Biochemist: Let's start with the two chains, each numbered sequentially from its first residue. The target is the [ribosomal protein bS18]-alanine N-acetyltransferase from Desulfocapsaceae, possibly one domain of it.
Target sequence: MFKADVAMVERIEQQTFSPWSQSSLIEELHQDRGVVFVAEEAADLCISGIDRILGWCACRFCVPEAELLKIAVHTRARRQGLAIHLLKHLEQFLVSKGVDTLFLEVRSQNQSALNLYVKSGFLQVGKRSGYYSNPEDNALIYRKKIAGNV
Starting nanobody: QVQLVESGGGSVQAGGSLRLSCAASGNTSRLNAMGWFRQGPGKEREGVASIRTSDGSTYYTDSVKGRFTISQDNAKNTIYLQMNSLKPEDTAMYFCAGGFIRIRRFNEESSYAYWGRGTQVTVSS

Backbone model:
Amino acid sequence: MFKADVAMVERIEQQTFSPWSQSSLIEELHQDRGVVFVAEEAADLCISGIDRILGWCACRFCVPEAELLKIAVHTRARRQGLAIHLLKHLEQFLVSKGVDTLFLEVRSQNQSALNLYVKSGFLQVGKRSGYYSNPEDNALIYRKKIAGNV
Amino acid sequence: QVQLVESGGGSVQAGGSLRLSCAASGNTSRLNAMGWFRQGPGKEREGVASIRTSDGSTYYTDSVKGRFTISQDNAKNTIYLQMNSLKPEDTAMYFCAGGFIRIRRFNEESSYAYWGRGTQVTVSS
């Protein structure tokens, strides 16, 4: 386990609605049917800065279905299409594992995430009233069919 | 898929100046950072200067601070290295390098760049 990756992901999480704790992140790394991807700047160019990781996502899968648990992009790297790039990479990985359907839950007040998911081809399939707290919010449930005609 | 082409090398007397250019072509939309490396006779390649293309932040190795300046022209996908007060120890093959944002698994090793063919800089006493 790279402590540097953990610290950089934690700094991204502090900028999100529902930050993951370090212990939750570490627990997810031990999941047999899970995957965590990071988006990172090239390390060998000696670019100084504490945040070479600019985005990340975590997903669990039980074939043929998967659930996107988290996707986040550092504020300085937003509006560069990085979240879409992370999603496409994740979808390619999931398809290679036999997954055909990807689910997620998102705060109804998280407009930027909602826009991302709709743009990426997700459709709303449900709602859980009052699911989130601090502040209270509904969870919207989205689904995307990801198995292409491979 | 990215090509990097250096130019501007040559011979100069100590105390002189040179300006190197590195033009990037091909699929450059992913390039996030570019920089200069050098390799002197019998030495390992070392980093000289780099720039993050998105926000212009720079880094310099200590031996060139105050003498060298890295800059960029994003419209031309080009970086420059202005080298002033040149010393014989600056004699080296200078390489342009470029990197991109890549997606990897958490805790995978990271090391990844595109390289130019290099341009020779020779500083005589």
How does the nanobody sit?

Structural biologist: CDR3 does most of the work. The backbones of binder R102, R104 and F106 pair with those of target E40, V38 and V36, extending a target strand. Binder I103 packs among target F37, A39, H85, L86 and H89, while F106 fills a greasy patch around target V6, V9 and L29. R104 forms salt bridges with target D5 and E40. CDR1 and CDR2 cover the neighboring loop, where N32 hydrogen-bonds to target E41 and R52 forms a salt bridge with it. These structures and outcomes are all computed, and none has been tested at the bench.

Biochemist: The first round is I103Y, in the middle of CDR3. What does tyrosine do there?

Structural biologist: Predicted affinity decreases sharply, so the starting design stays the parent sequence. Isoleucine's packing has no readable replacement, because the model finds no reliable pose for the variant. Tyrosine is larger and carries a hydroxyl, which may suit this mostly greasy site poorly.

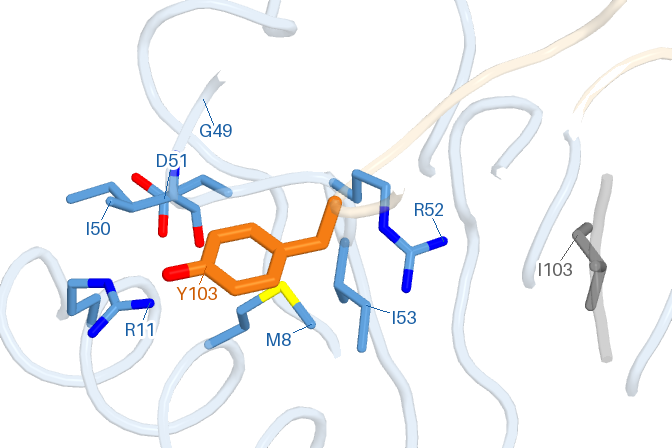
Close-up of I103Y laid onto the earlier design's pose, with the old side chain gray, the new one orange and target residues including M8, R11 and D51 blue. Throughout, dashed lines are the polar contacts of just the one model drawn; the text counts only contacts that most of the models share.

Biochemist: The next round is I103M. Methionine is greasy too, so does it fare differently?

Structural biologist: It underperforms by a wide margin in silico, and the parent sequence is unchanged. Again there is no dependable pose, so the contacts can't say why. Hydrophobicity alone evidently isn't enough; isoleucine's particular shape may matter.

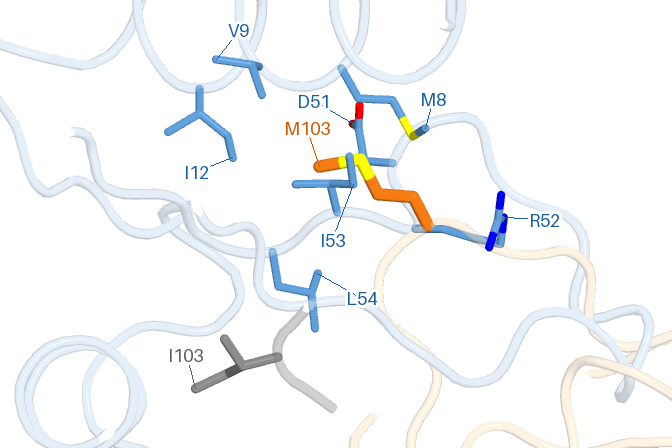
Close-up of I103M laid onto the earlier design's pose, near target residues including V9, I12 and L54.

Biochemist: G99R is at the start of CDR3, where glycine only grazes target A42 and L45. What does arginine do?

Structural biologist: It is inferior by the score, and the edit is dropped. The model gives no trustworthy placement for the new side chain. A likely problem is size: a long, charged chain replaces almost nothing beside a small alanine and a greasy leucine.

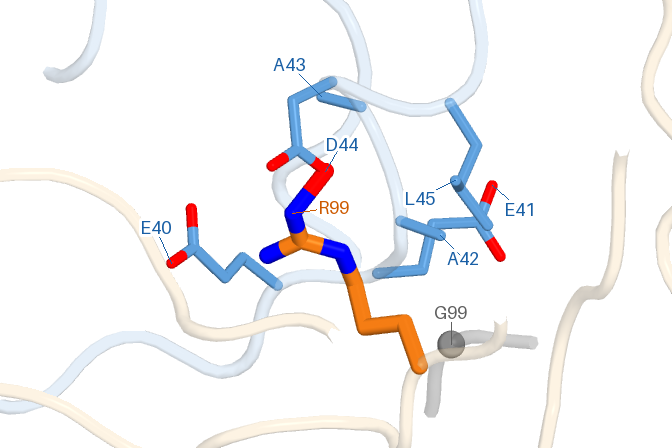
Close-up of G99R, with target residues including A42, D44 and L45.

Biochemist: Late in CDR3, Y112 lightly touches target A42 and D44. What happens with Y112V?

Structural biologist: Predicted affinity increases, and Y112V joins the parent sequence. V112 itself still makes only light contact with A42 and D44. The gains are around it: S111 pairs through its backbone with target A43, A113 packs against L45, and W115 hydrogen-bonds to D44. Perhaps the smaller side chain lets this stretch settle closer.

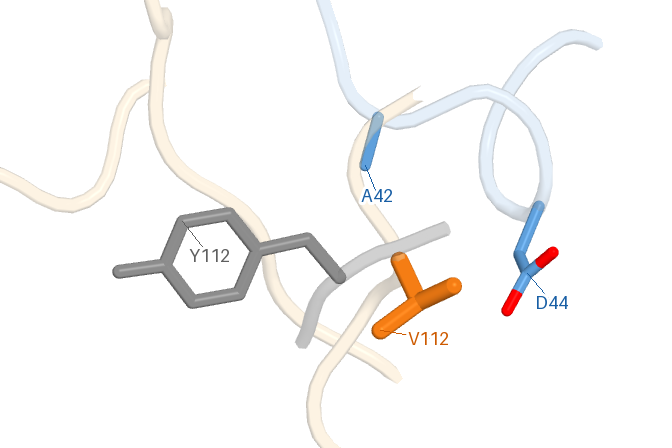
Close-up of Y112V beside target A42 and D44.

Biochemist: Staying at that position, how does V112I compare?

Structural biologist: The two are level by the score, so valine stays. I112 does pack against target D44, but an acidic residue probably gains little from a slightly larger greasy neighbor.

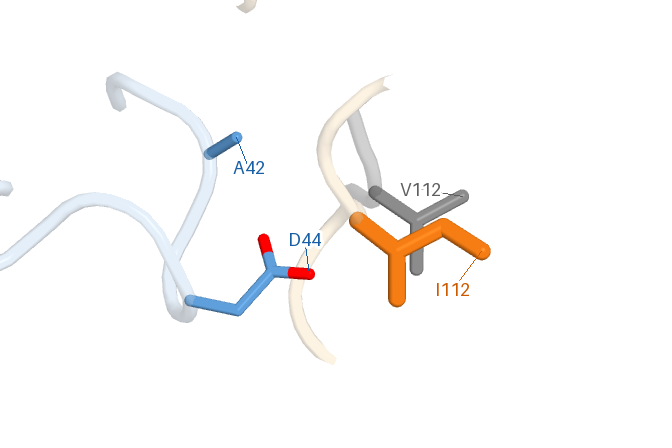
Close-up of V112I beside target A42 and D44.

Biochemist: Back in the middle of CDR3, I103Q brings in a polar side chain. How does it do?

Structural biologist: It is far inferior by the score, and the parent sequence keeps I103. No credible pose emerges to show what replaces the packing on F37, A39 and L86. Glutamine's polar end is probably a poor match for those greasy neighbors.

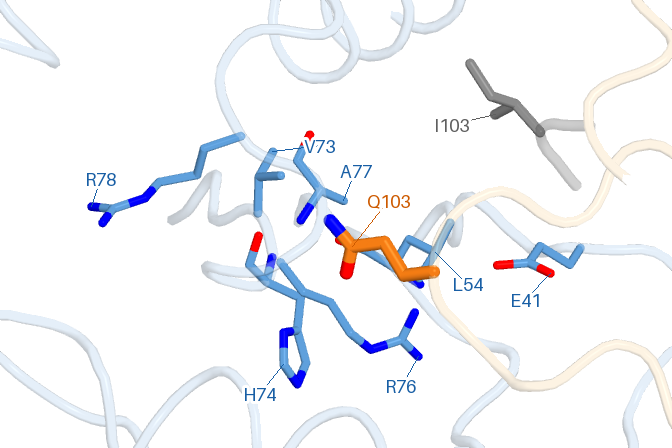
Close-up of I103Q laid onto the earlier design's pose, near target residues including E41, L54 and R76.

Biochemist: R102Q is next door. R102 pairs with target E40, so does losing the positive charge matter?

Structural biologist: Hardly; predicted affinity is about the same, and arginine is kept. The pairing with E40 runs backbone to backbone, and Q102 preserves it. That probably explains why the side chain counts for little here.

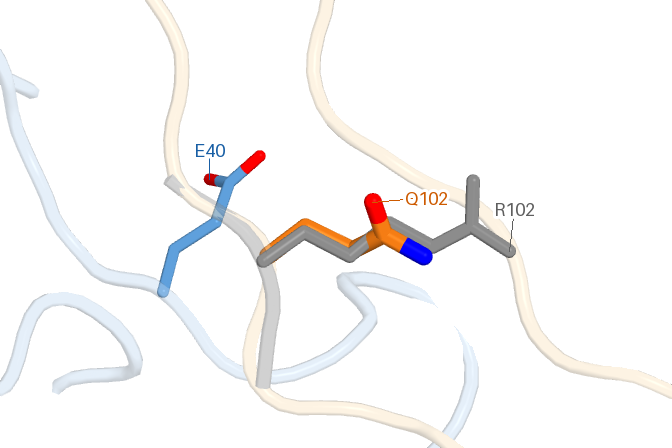
Close-up of R102Q beside target E40.

Biochemist: R105 lies along target V35 and F37. What does R105Y do?

Structural biologist: It underperforms badly in silico and isn't carried forward. The model offers no dependable pose, so the contacts don't explain the loss. An aromatic ring may simply fit this spot poorly, even with target F37 nearby.

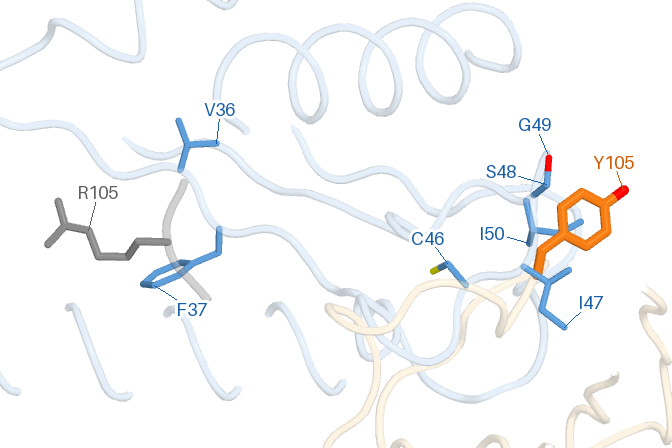
Close-up of R105Y laid onto the earlier design's pose, near target residues including F37, I47 and I50.

Biochemist: Over in CDR2, S50 only brushes target L45 and I47. How does S50K fare?

Structural biologist: It outperforms the parent sequence in silico and replaces it. K50 forms a salt bridge with target E41 and packs along I47, where serine had little reach. Opposite charges plus a longer chain offer a reasonable explanation. Nearby, V112 now packs on D44, while A113 loses its packing on L45.

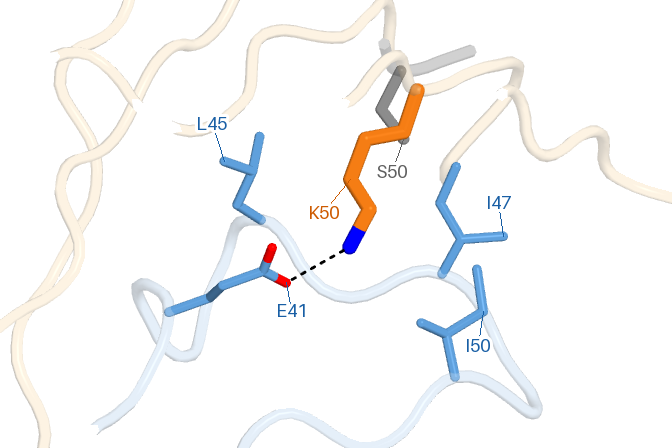
Close-up of S50K, with target residues E41, L45, I47 and I50.

Biochemist: F106 sits in the greasy patch at the far end of CDR3. Does F106W, with its larger ring system, change anything?

Structural biologist: Not noticeably: the score is about the same, and phenylalanine stays. W106 keeps all the old contacts, including the backbone pairing with target V36, and adds packing on F2. The patch was probably well filled already.

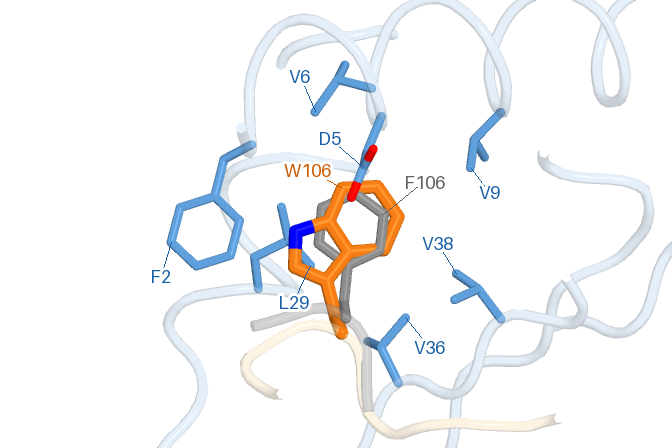
Close-up of F106W among target residues including F2, V6, V9 and L29.

Biochemist: In CDR1, N32 hydrogen-bonds to target E41. What about N32R, which puts a positive charge near that acid?

Structural biologist: Predicted affinity decreases, so N32 remains. R32 hydrogen-bonds to target Q80 instead, and the contact with E41 disappears. Binder R52 also moves out of its uneasy closeness to target R76, but that doesn't rescue the design. Trading a contact with an acid for one with a neutral residue is a plausible cause.

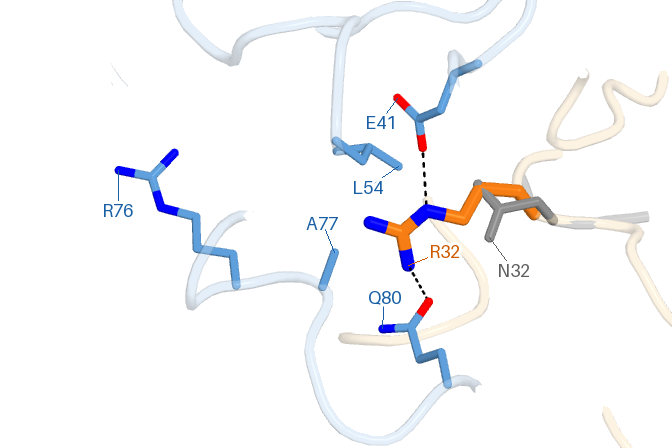
Close-up of N32R, with target residues including E41, R76 and Q80.

Biochemist: The next round joins two edits, G35D + S57R, one at the end of CDR1 and one in CDR2. How does the pair do?

Structural biologist: The pair is inferior by the score, and neither edit is kept. D35 only skims target L45, as glycine did. R57 packs against target R76, which puts two positive charges close together, a likely cost. A113 regains its packing on L45, yet the total still falls. The edits came together, so the blame can't be divided.

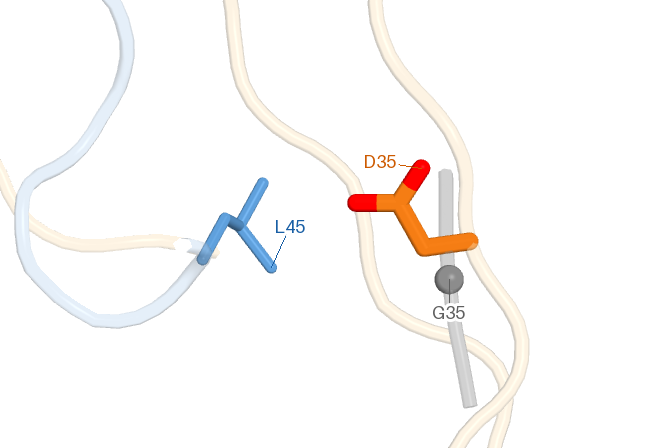
Close-up of G35D beside target L45.

Biochemist: Another pair: N32Y + R105D. One puts a ring near target E41, the other reverses a charge near F37. What comes of it?

Structural biologist: Predicted affinity increases, and both edits enter the parent sequence. Y32 swaps the hydrogen bond to E41 for packing on E41 and L54, a greasy neighbor that may suit an aromatic ring. D105 still packs on F37 but leaves V35. Binder R52 gives up its salt bridge with E41 and hydrogen-bonds to the backbone of target R76. This round alone can't show which edit helps.

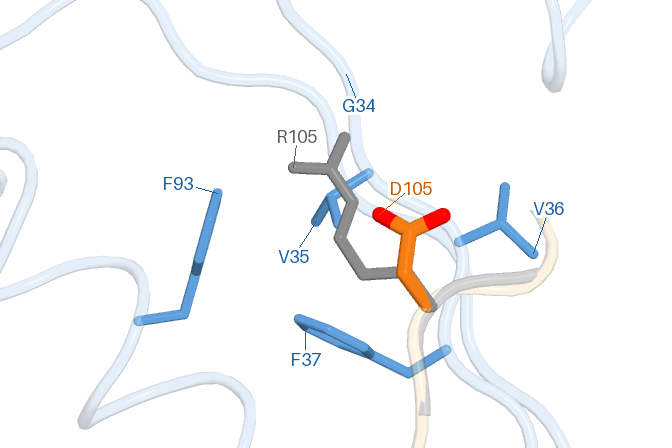
Close-up of R105D, with target residues including V35, F37 and F93.

Biochemist: A33, also in CDR1, sits near target E41 and L45 without doing much. What does A33R bring?

Structural biologist: It is superior by the score and becomes part of the parent sequence. R33 forms a salt bridge with E41 and packs on L45 and I47. K50 gives up its own salt bridge with E41 and its packing on I47, but hydrogen-bonds to the backbone of target C46. A113 now packs on D44 and L45. Arginine's charge and length plausibly suit an acid flanked by greasy residues.

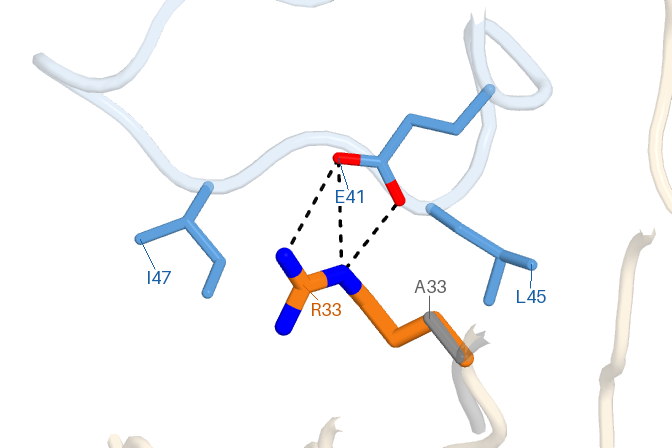
Close-up of A33R, with target residues E41, L45 and I47.

Biochemist: Binder R52 now makes only light contact with target R76 and Q80. What if it becomes isoleucine, R52I?

Structural biologist: Predicted affinity drops sharply, and R52 is retained. I52 has no lasting contact of its own. The larger changes are next door: Y32 loses its packing on E41 and L54, and R33 loses L45. K50 and Y59 regain greasy contacts without making up for it. R52's own light contacts don't explain so large a loss; it may help keep its neighbors in place.

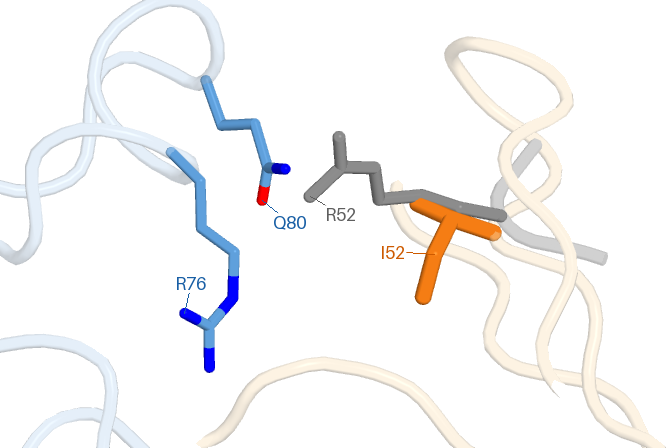
Close-up of R52I, with target residues R76 and Q80.

Biochemist: Y32 packs on target E41 and L54. Can a flexible greasy chain do the same job in Y32M?

Structural biologist: No, it underperforms heavily in silico, so tyrosine stays. M32 holds on to neither E41 nor L54, and K50's renewed packing on I47 doesn't compensate. Methionine is greasy but has no ring, so the aromatic ring is probably what counts.

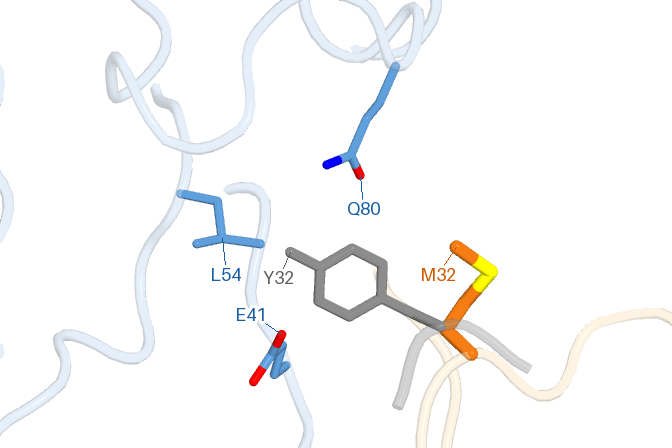
Close-up of Y32M, with target residues E41, L54 and Q80.

Biochemist: And Y32N, which restores the original residue while leaving D105 and the other edits in place?

Structural biologist: It is far inferior by the score, and Y32 is kept. N32 merely skims E41 and doesn't reach L54. Because D105 is still present, this round isolates tyrosine's value, at least alongside R33. Asparagine is probably too small and polar to replace the ring's packing.

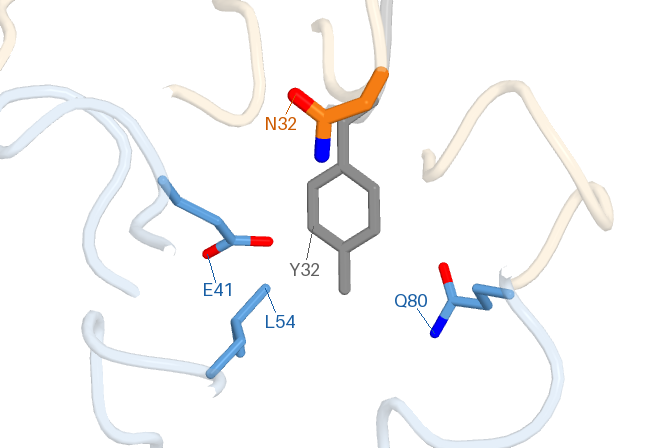
Close-up of Y32N, with target residues E41, L54 and Q80.

Biochemist: One more at binder position 52: R52N, polar but shorter and uncharged. How does it compare?

Structural biologist: Predicted affinity decreases, though less severely than with isoleucine, and arginine stays. N52 grazes Q80 and no longer reaches R76. K50 loses its hydrogen bond to the backbone of C46, and A113 loses D44, while I101 gains packing on E40. Asparagine's shorter reach may be the trouble.

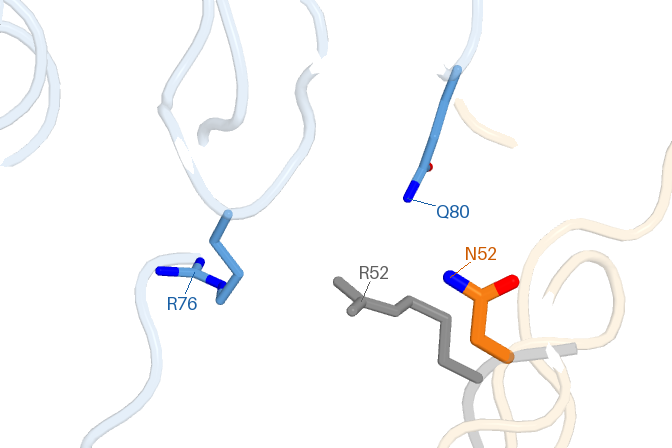
Close-up of R52N, with target residues R76 and Q80.

Biochemist: So which sequence ends up as the overall best?

Structural biologist: The one carrying Y112V, S50K, N32Y, R105D and A33R. It is predicted to be far superior to the starting design.
Final nanobody: QVQLVESGGGSVQAGGSLRLSCAASGNTSRLYRMGWFRQGPGKEREGVAKIRTSDGSTYYTDSVKGRFTISQDNAKNTIYLQMNSLKPEDTAMYFCAGGFIRIRDFNEESSVAYWGRGTQVTVSS

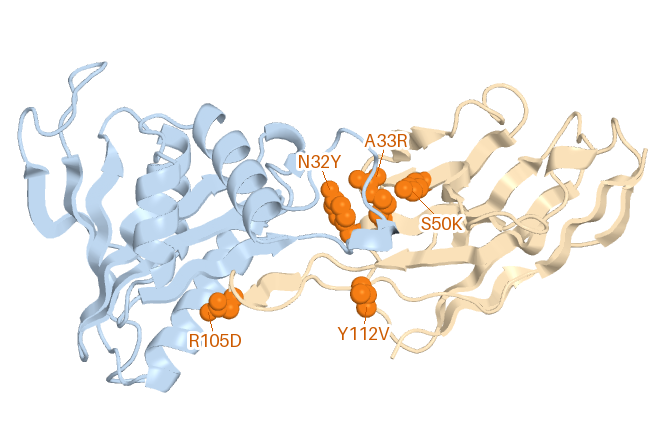
The whole final complex, with the target pale blue, the binder pale orange and the side chains that differ from the start shown as orange spheres.

Biochemist: What does this target want from a binder, then?

Structural biologist: The predictions favor a CDR3 that pairs its backbone with target V36, V38 and E40. At its center, they favor isoleucine at 103: tyrosine, methionine and glutamine all fail badly. Position 106 wants a large aromatic, and phenylalanine and tryptophan do equally well. At 102, where the backbone makes the contact, arginine and glutamine are interchangeable.

Around target E41, they favor tyrosine at 32, a long positive chain at 33 and another at 50. Position matters as much as charge, since arginine at 32 misses E41. Arginine at 52 is worth keeping despite its light contacts.

Near target A42 and D44, valine or isoleucine at 112 looks better than tyrosine. Aspartate at 105 is acceptable alongside Y32, but its own contribution is unresolved.

As for what to avoid, the predictions disfavor arginine at 99 and tyrosine at 105. Extra positive charge near target R76 also looks risky, though that hint comes from a paired edit.